Student: The target is a pathogenicity island protein, with this sequence: MNKEEIKKIVVDYINKNESASYAELQWLFEKKGYDYKGKLLSCSDVCEHVVFWSGWNAEAFDLMTELLHEGVAYREPAHPLRYLMDGAALTLPKVQRAVQYKTDHWAPVVFVKGLDPELMTSQVKIKAEGTE

The starting minibinder is: QEKDPVIKIRFIPDISKSDILEILEALGFDKILEVRRELKESGEEGSERVVPFEDSDGEEKELRFILADKDTIDIEYN

Predicted complex (target, then binder):
């Protein structure tokens, strides 16, 4: 299965289910026979020790980055129990406070369909102030 | 020596999403990781531990945690 085929399947999944965890997408990849396995981490731009997920290759993580950039989905914090329900989780300590961590901590997130409402509000505010 | 922090969790048999949520809310995330760690420390693949939990009606039930492989925990619900 190539990247274009699995990308369409992921988009359809998110649109149908309103959101998807990394755990859900991992099981979806396995079900479809997409080669996602690797040794990379997806981390926050704000702190390299805030880890969203682990164990995918570059193409699989880039696929999700493309969906974010294309406005197909945005990340939202998720309850760790969502991940247990979805059948996979990280064993890392969980992020509990907005601090700069020195060791890897897990911040569970989901991909929610559509554009981030907070980003839409921020763009309007920035444009009204004359920055573009 | 745990290289990849990803774990897989499977409910056996397949049960409804609401039943899974009830179990997970009764146990909590940290308890599940604690039982997994104990299984890995004290046993090999196939090791088991019976874990009590209280359902939404206040009845005590039991789950069987099974170390299916180094990365996978099976939870049997009877």
């Amino acid at each position: 299965m190539n990247k274009e085929e699995i990308k369409k399947i992921v988009v359809d999944y998110i649109n149908k289910n309103e959101s998807a965890s990394y755990a859900e997408l991992q099981w979806l990849f396995e079900k479809k026979g997409y080669d996602y396995k690797g040794k990379l981490l997806s981390c926050s731009d704000v702190c390299e020790h805030v880890v969203f997920w682990s164990g995918w290759n570059a193409e699989a993580f880039d696929l999700m980055t493309e969906l974010l950039h294309e406005g197909v989905a945005y990340r939202e914090p998720a309850h760790p129990l969502r991940y247990l329900m979805d059948g996979a989780a990280l064993t890392l300590p969980k992020v509990q406070r907005a601090v700069q961590y020195k060791t890897d901590h897990w911040a569970p997130v989901v991909f929610v369909k559509g554009l981030d409402p907070e980003l839409m509000t921020s763009q309007v505010k920035i444009k009204a102030e004359g920055t573009e | 020596q745990e290289k990849d922090p990803v774990i897989k969790i499977r409910f056996i048999p397949d049960i409804s999403k609401s039943d899974i949520l009830e179990i997970l809310e009764a146990l909590g995330f940290d308890k599940i990781l604690e039982v997994r760690r104990e299984l890995k420390e004290s046993g090999e693949e196939g090791s088991e531990r019976v874990v009590p939990f209280e359902d939404s009606d206040g009845e005590e039930k039991e789950l069987r945690f099974i170390l299916a492989d180094k990365d996978t925990i099976d939870i049997e619900y009877n």

Tutor: All the structures and binding outcomes here are computed predictions, not measurements.

Student: The first candidate carries D4Q, I7V and E25D. Binder D4 grazes target S54 and G55, and binder E25 grazes target L81. I7, on the binder's first strand, rests against target A89 and T91 and shares a backbone hydrogen bond with A89. True or false: this candidate is predicted to bind less tightly than its parent, the starting design.

Tutor: False; predicted binding is roughly equal. V7 keeps the same contacts, and Q4 reaches target K39 and hydrogen-bonds to S54 and G55, but binder K8 loses its salt bridge to target E30. Gains and losses may cancel. The parent stays.

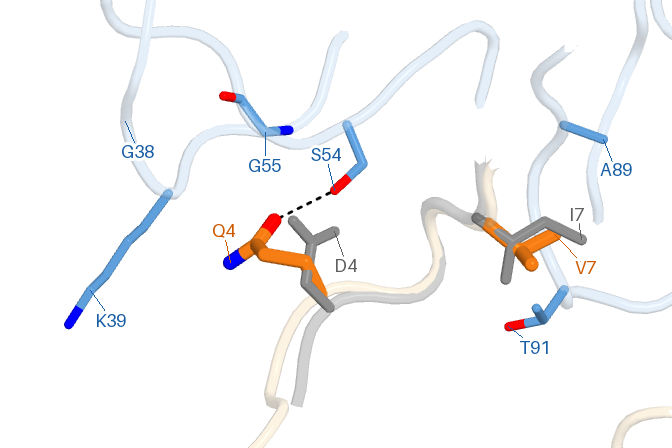
I7V and D4Q near target K39, S54, G55, A89 and T91, with old side chains gray, new ones orange and target residues blue. In every panel, a dashed line is a polar contact in that particular model; the description keeps to bonds found in a majority of the models.

Student: F29, on the binder's second helix, sits against target P80, L84, A89 and W106. Which word fits predicted binding with F29W: stronger or weaker?

Tutor: Weaker, by prediction. The candidate cannot be placed reliably on the target, so its contacts are unknown. The larger indole may fit this mostly hydrophobic patch less well than a phenyl ring.

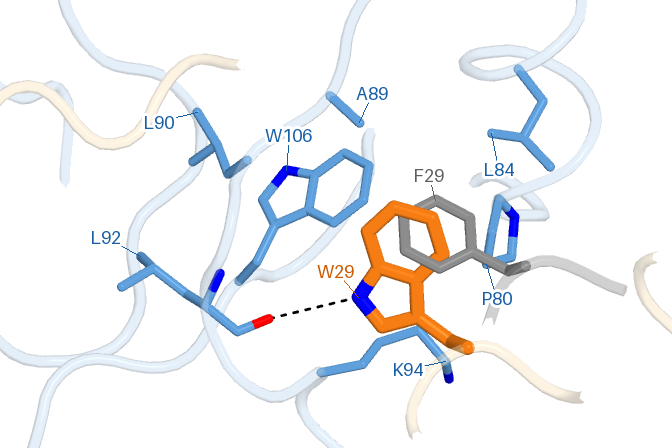
F29W with target P80, L84, A89, K94 and W106.

Student: Next come K8P, P13S and I20M. Binder K8 lies against target W27 besides pairing with E30, loop residue P13 has no lasting contact, and I20, on the first helix, touches target M85. Is this predicted to be a weaker or stronger partner?

Tutor: Weaker, it appears from the model. M20 still meets target M85, but P8 only brushes target G87 and A88. Proline removes the salt bridge and generally suits strands poorly, so it is my main suspect, though the mutations are not separated.

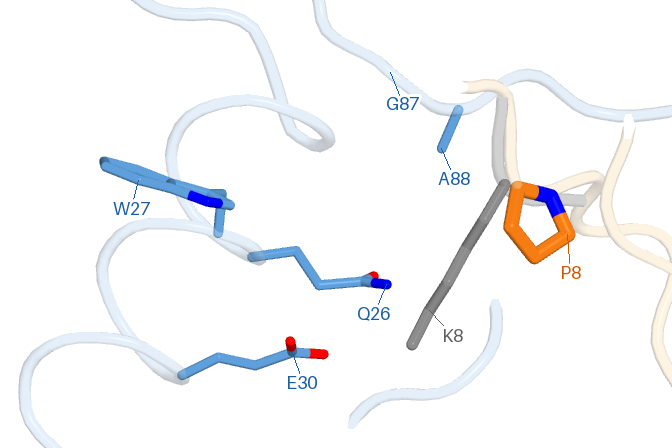
K8P with target W27, E30, G87 and A88.

Student: Binder V6 nestles against target W53, S54 and L90, while I7 pairs with target A89 and E25 skims target L81. Can you tell me whether V6D, I7L and E25D together improve or worsen modelled binding?

Tutor: They greatly worsen predicted binding, and no dependable complex emerges. E25D also appears in the neutral first candidate, which points toward the strand mutations. Putting a charged aspartate against tryptophan and leucine is probably costly, although I7L may contribute.

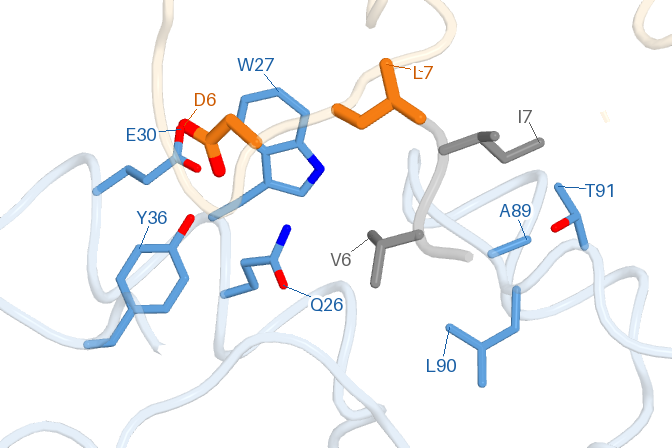
I7L and V6D, laid onto the parent's pose, with target W27, E30, A89, L90 and T91.

Student: Would V6L alone, at that same spot by target W53, S54 and L90, be expected to bind less well than the parent?

Tutor: No; better binding is predicted. L6 keeps target W53 and L90 while giving up S54, and binder P5 now reaches L90 too. Leucine's extra length seems to fill this hydrophobic site better. This candidate becomes the parent.

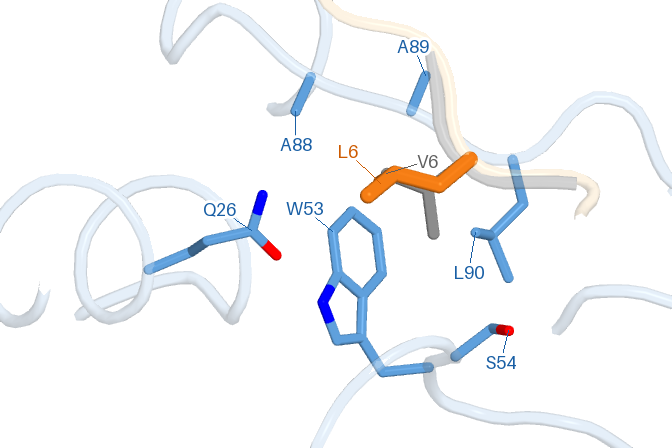
V6L with target W53, S54 and L90.

Student: Now add D4S, L24Y and F29W. Binder D4 skims target S54, L24 on the first helix touches target L84 and M85, and F29 occupies the patch around target W106. True or false: predicted binding is less tight.

Tutor: True, it is predicted to be less tight. S4 hydrogen-bonds to target E129, Y24 meets target H79, P80 and L84, and W29 hydrogen-bonds to the backbone of target L92. However, binder D30 loses its salt bridge to target K94, and binder I9 leaves target L84. F29W is unfavorable alone, so it may be responsible here too.

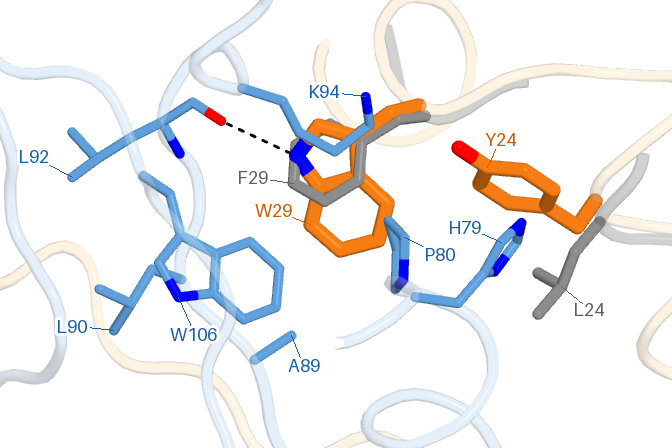
F29W and L24Y, with the old binder laid onto the new pose, near target H79, P80, L92, K94 and W106.

Student: What about E2L, I7T and R36K? Binder E2, in a loop, and R36, on the second helix, only graze target T91, while I7 lies against it and A89. Is computed binding stronger or weaker?

Tutor: Far weaker in the prediction, with no trustworthy arrangement to inspect. Threonine is shaped like the valine in the first candidate but is polar, so position 7 may need a nonpolar side chain. The other mutations cannot be excluded.

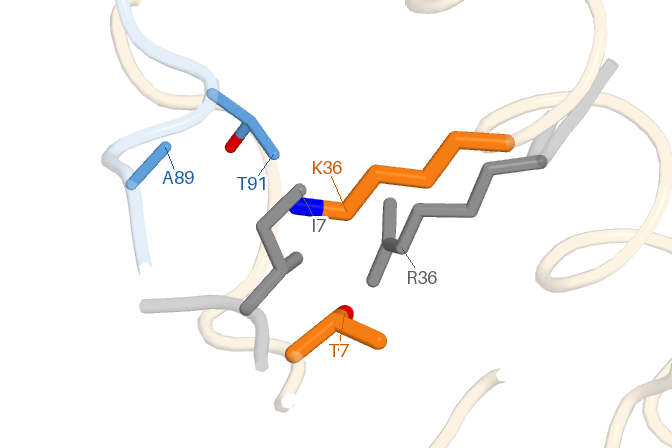
I7T and R36K, laid onto the parent's pose, with target A89 and T91.

Student: Another candidate combines L6V, F11G and R36K. Binder L6 contacts target W53 and L90, strand residue F11 lightly touches target L84, and R36 skims target T91. Is it modelled as a weaker or stronger partner?

Tutor: Much weaker, it appears, and its modelled placement is uncertain. L6V undoes the earlier gain, and glycine may loosen the strand. R36K is shared with the previous candidate, so it remains a suspect as well.

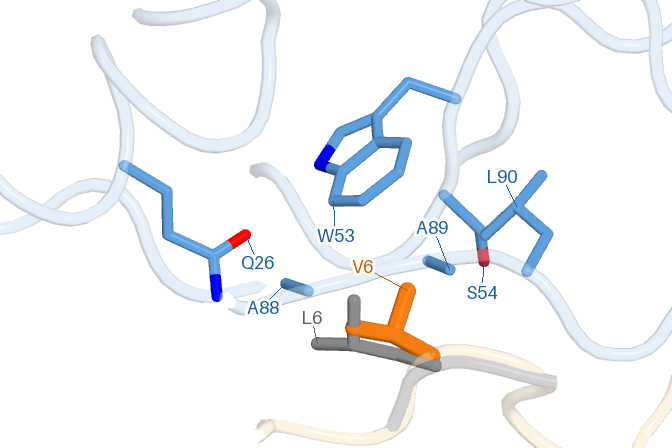
L6V with target W53, S54 and L90.

Student: Binder D30, on the second helix, forms a salt bridge with target K94. Is D30F expected to improve or worsen binding?

Tutor: It sharply worsens predicted binding, leaving no convincing complex. As a lone mutation, it shows that this position matters. The likely reason is that phenylalanine cannot supply the negative charge that pairs with the lysine.

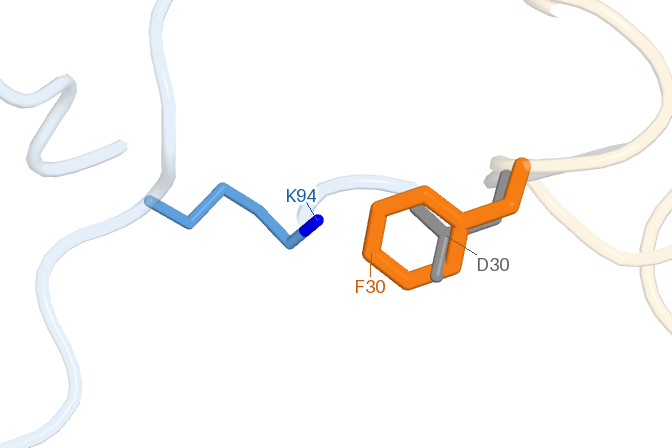
D30F with target K94.

Student: Consider P5T, I7K and L24V. Binder P5 sits against target S54, L90 and L92, with backbone hydrogen bonding to T91. I7 touches target A89 and T91, and L24 touches target L84 and M85. Would poorer binding be expected?

Tutor: Yes, much weaker binding is predicted, and the new contacts cannot be read with confidence. The loop loses proline's rigidity, the strand gains a charge, and the helix gets a shorter side chain. Any of these could matter.

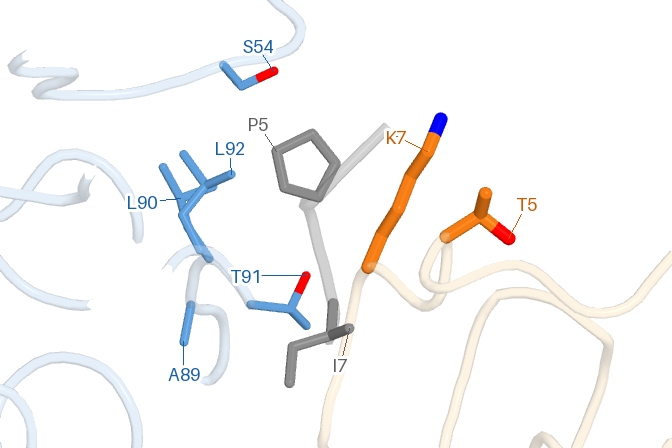
I7K and P5T, laid onto the parent's pose, with target S54, A89, L90, T91 and L92.

Student: L33, on the binder's second helix, leans on target T91. True or false: L33F is predicted to bind less tightly than the parent.

Tutor: True, according to the prediction. F33 reaches target A89 and L90 as well as T91, but binder F29 loses A89. The added ring may crowd its neighbor, so touching more of the target need not help.

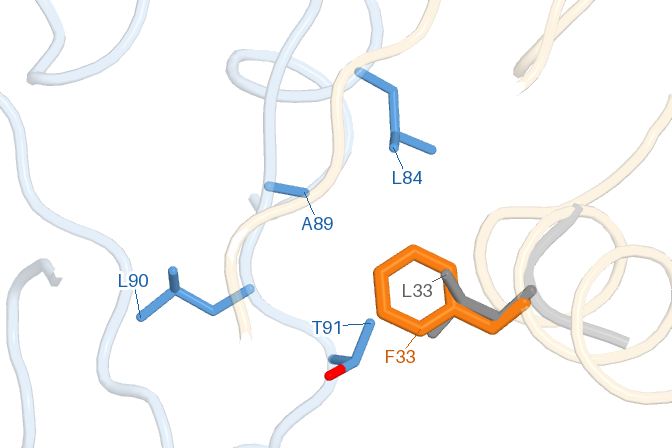
L33F with target L84, A89, L90 and T91.

Student: Back to binder L6, against target W53 and L90. Pick the word for computed binding with L6F: stronger or weaker?

Tutor: Weaker, as modelled. F6 keeps target W53 but trades L90 for A88. Binder P5 also loses target L90, and binder K8 loses its salt bridge. The site seems selective for size and shape, with leucine fitting better than either valine or phenylalanine.

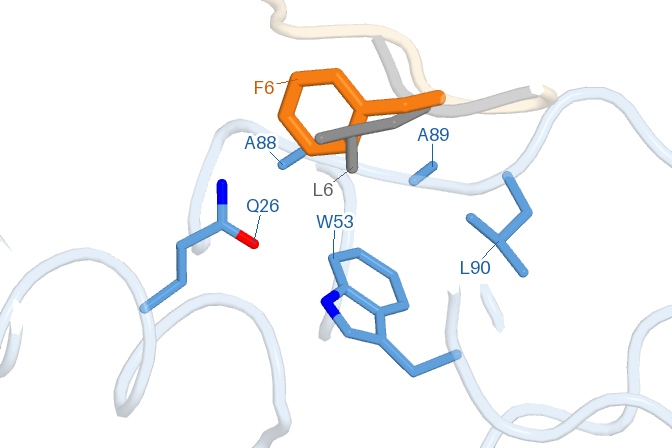
L6F with target W53, A88 and L90.

Student: Next are K8R, L24Y and E25Q. Binder K8 contacts target W27 and E30, L24 touches target L84 and M85, and E25 grazes target L81. Is this expected to be a weaker or stronger partner?

Tutor: Far stronger, it appears from the prediction. R8 keeps the salt bridge to target E30 and hydrogen-bonds to target Y36. Y24 spreads over target H79, L81 and L84, while Q25 has no lasting contact. Binder F11, I20 and I32 also settle against target L84. Arginine's wider hydrogen-bonding reach and tyrosine's broad ring plausibly help, but no mutation is isolated. All three join L6 in the new parent.

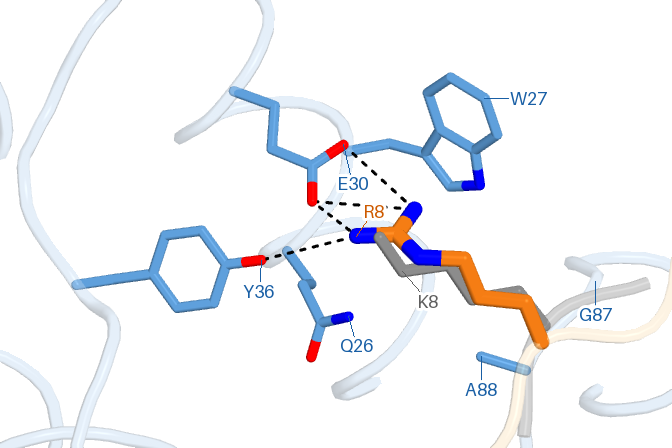
K8R with target W27, E30 and Y36.

Student: Binder R36 still only brushes target T91. Can you tell me whether R36M improves or worsens predicted binding?

Tutor: It worsens it in the model. M36 is just as marginal a contact. The binder's first strand gains some packing, but Y24 loses target L84 and F29 loses target A89. The effect may be indirect, through how the helices sit.

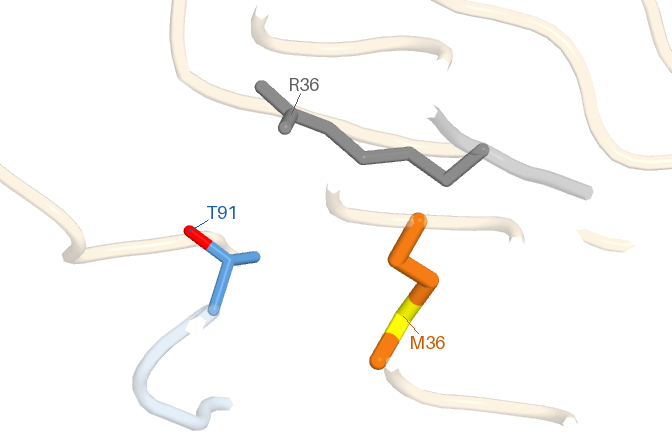
R36M with target T91.

Student: D19, on the binder's first helix, makes no consistent contact with the target. Would D19K be expected to bind less well?

Tutor: Yes, far weaker binding is predicted. K19 makes no consistent contact either, so its own contacts offer no explanation. Binder I9, F11 and I20 all lose target L84, hinting that the charge reversal shifts the binder's shape or seating.

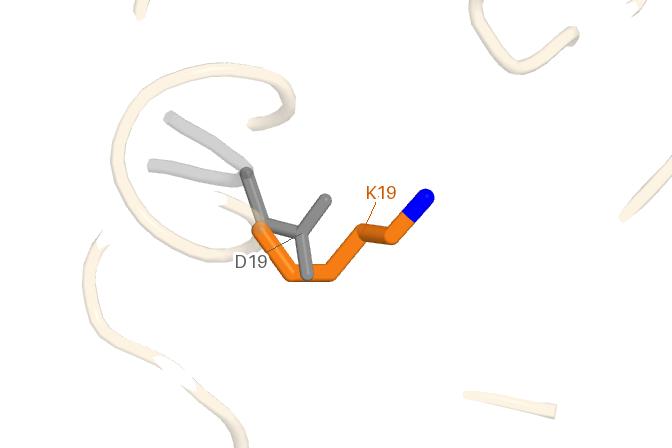
D19K, with no target residue near enough to be drawn.

Student: Now take I7V, F29W and D30E. Binder I7 pairs with target A89 and touches T91, F29 contacts target P80, L84, A89, K94 and W106, and D30 bridges to that same K94. True or false: modelled binding is less tight.

Tutor: True, it is predicted to be much less tight. V7 and W29 keep their partners, but the binder's new E30 only grazes target K94. Keeping the charge is apparently insufficient when the side chain lengthens. F29W probably adds to the loss.

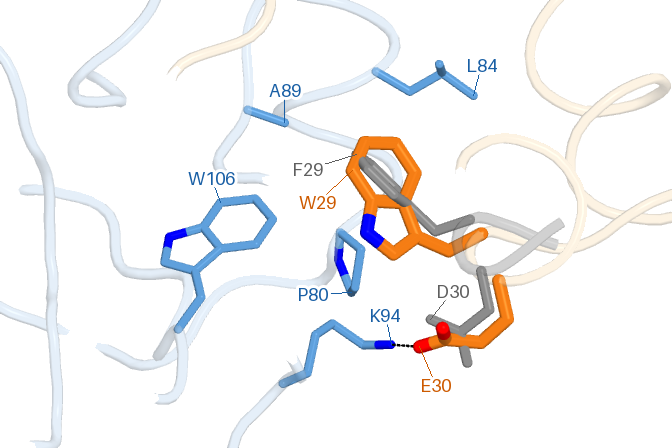
F29W and D30E with target P80, L84, A89, K94 and W106.

Student: And I7V alone, where isoleucine bonds through its backbone to target A89 and rests on T91: is computed binding stronger or weaker?

Tutor: Neither; predicted binding is about equal, so the parent stays. V7 keeps the backbone bond and touches both target residues. This suggests that the previous loss comes from F29W, D30E or both.

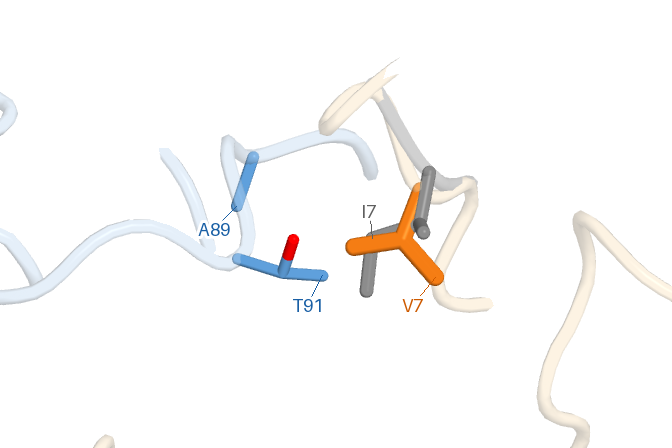
I7V with target A89 and T91.

Student: Which design comes out best overall?

Tutor: The one carrying V6L, K8R, L24Y and E25Q, which is predicted to bind far better than the start, with a confidently modelled interface: QEKDPLIRIRFIPDISKSDILEIYQALGFDKILEVRRELKESGEEGSERVVPFEDSDGEEKELRFILADKDTIDIEYN

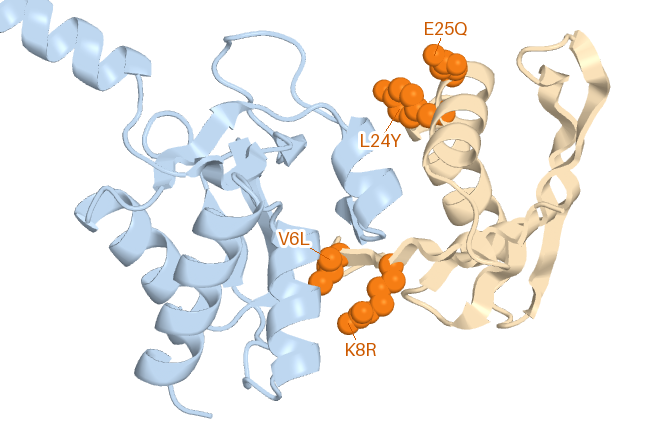
The whole final complex, with the target pale blue, the binder pale orange and side chains that differ from the start as orange spheres.

Student: What does this target want from a binder?

Tutor: The predictions favor a binder whose backbone at positions 5, 7 and 9 pairs with target T91, A89 and G87. Along that stretch, they favor leucine at 6 against target W53 and L90, isoleucine or valine at 7, and a positive side chain at 8 for target E30.

On the helices, they favor hydrophobic packing around target L84, phenylalanine at 29, and aspartate at 30 for target K94. Arginine at 8, tyrosine at 24 and glutamine at 25 are supported as a set.

They disfavor phenylalanine at binder positions 6, 30 and 33, and tryptophan at 29. Less certainly, they argue against polar residues at 6 or 7, and proline or glycine in the strand. They also favor keeping binder D19 and R36, even though these make little or no contact with the target.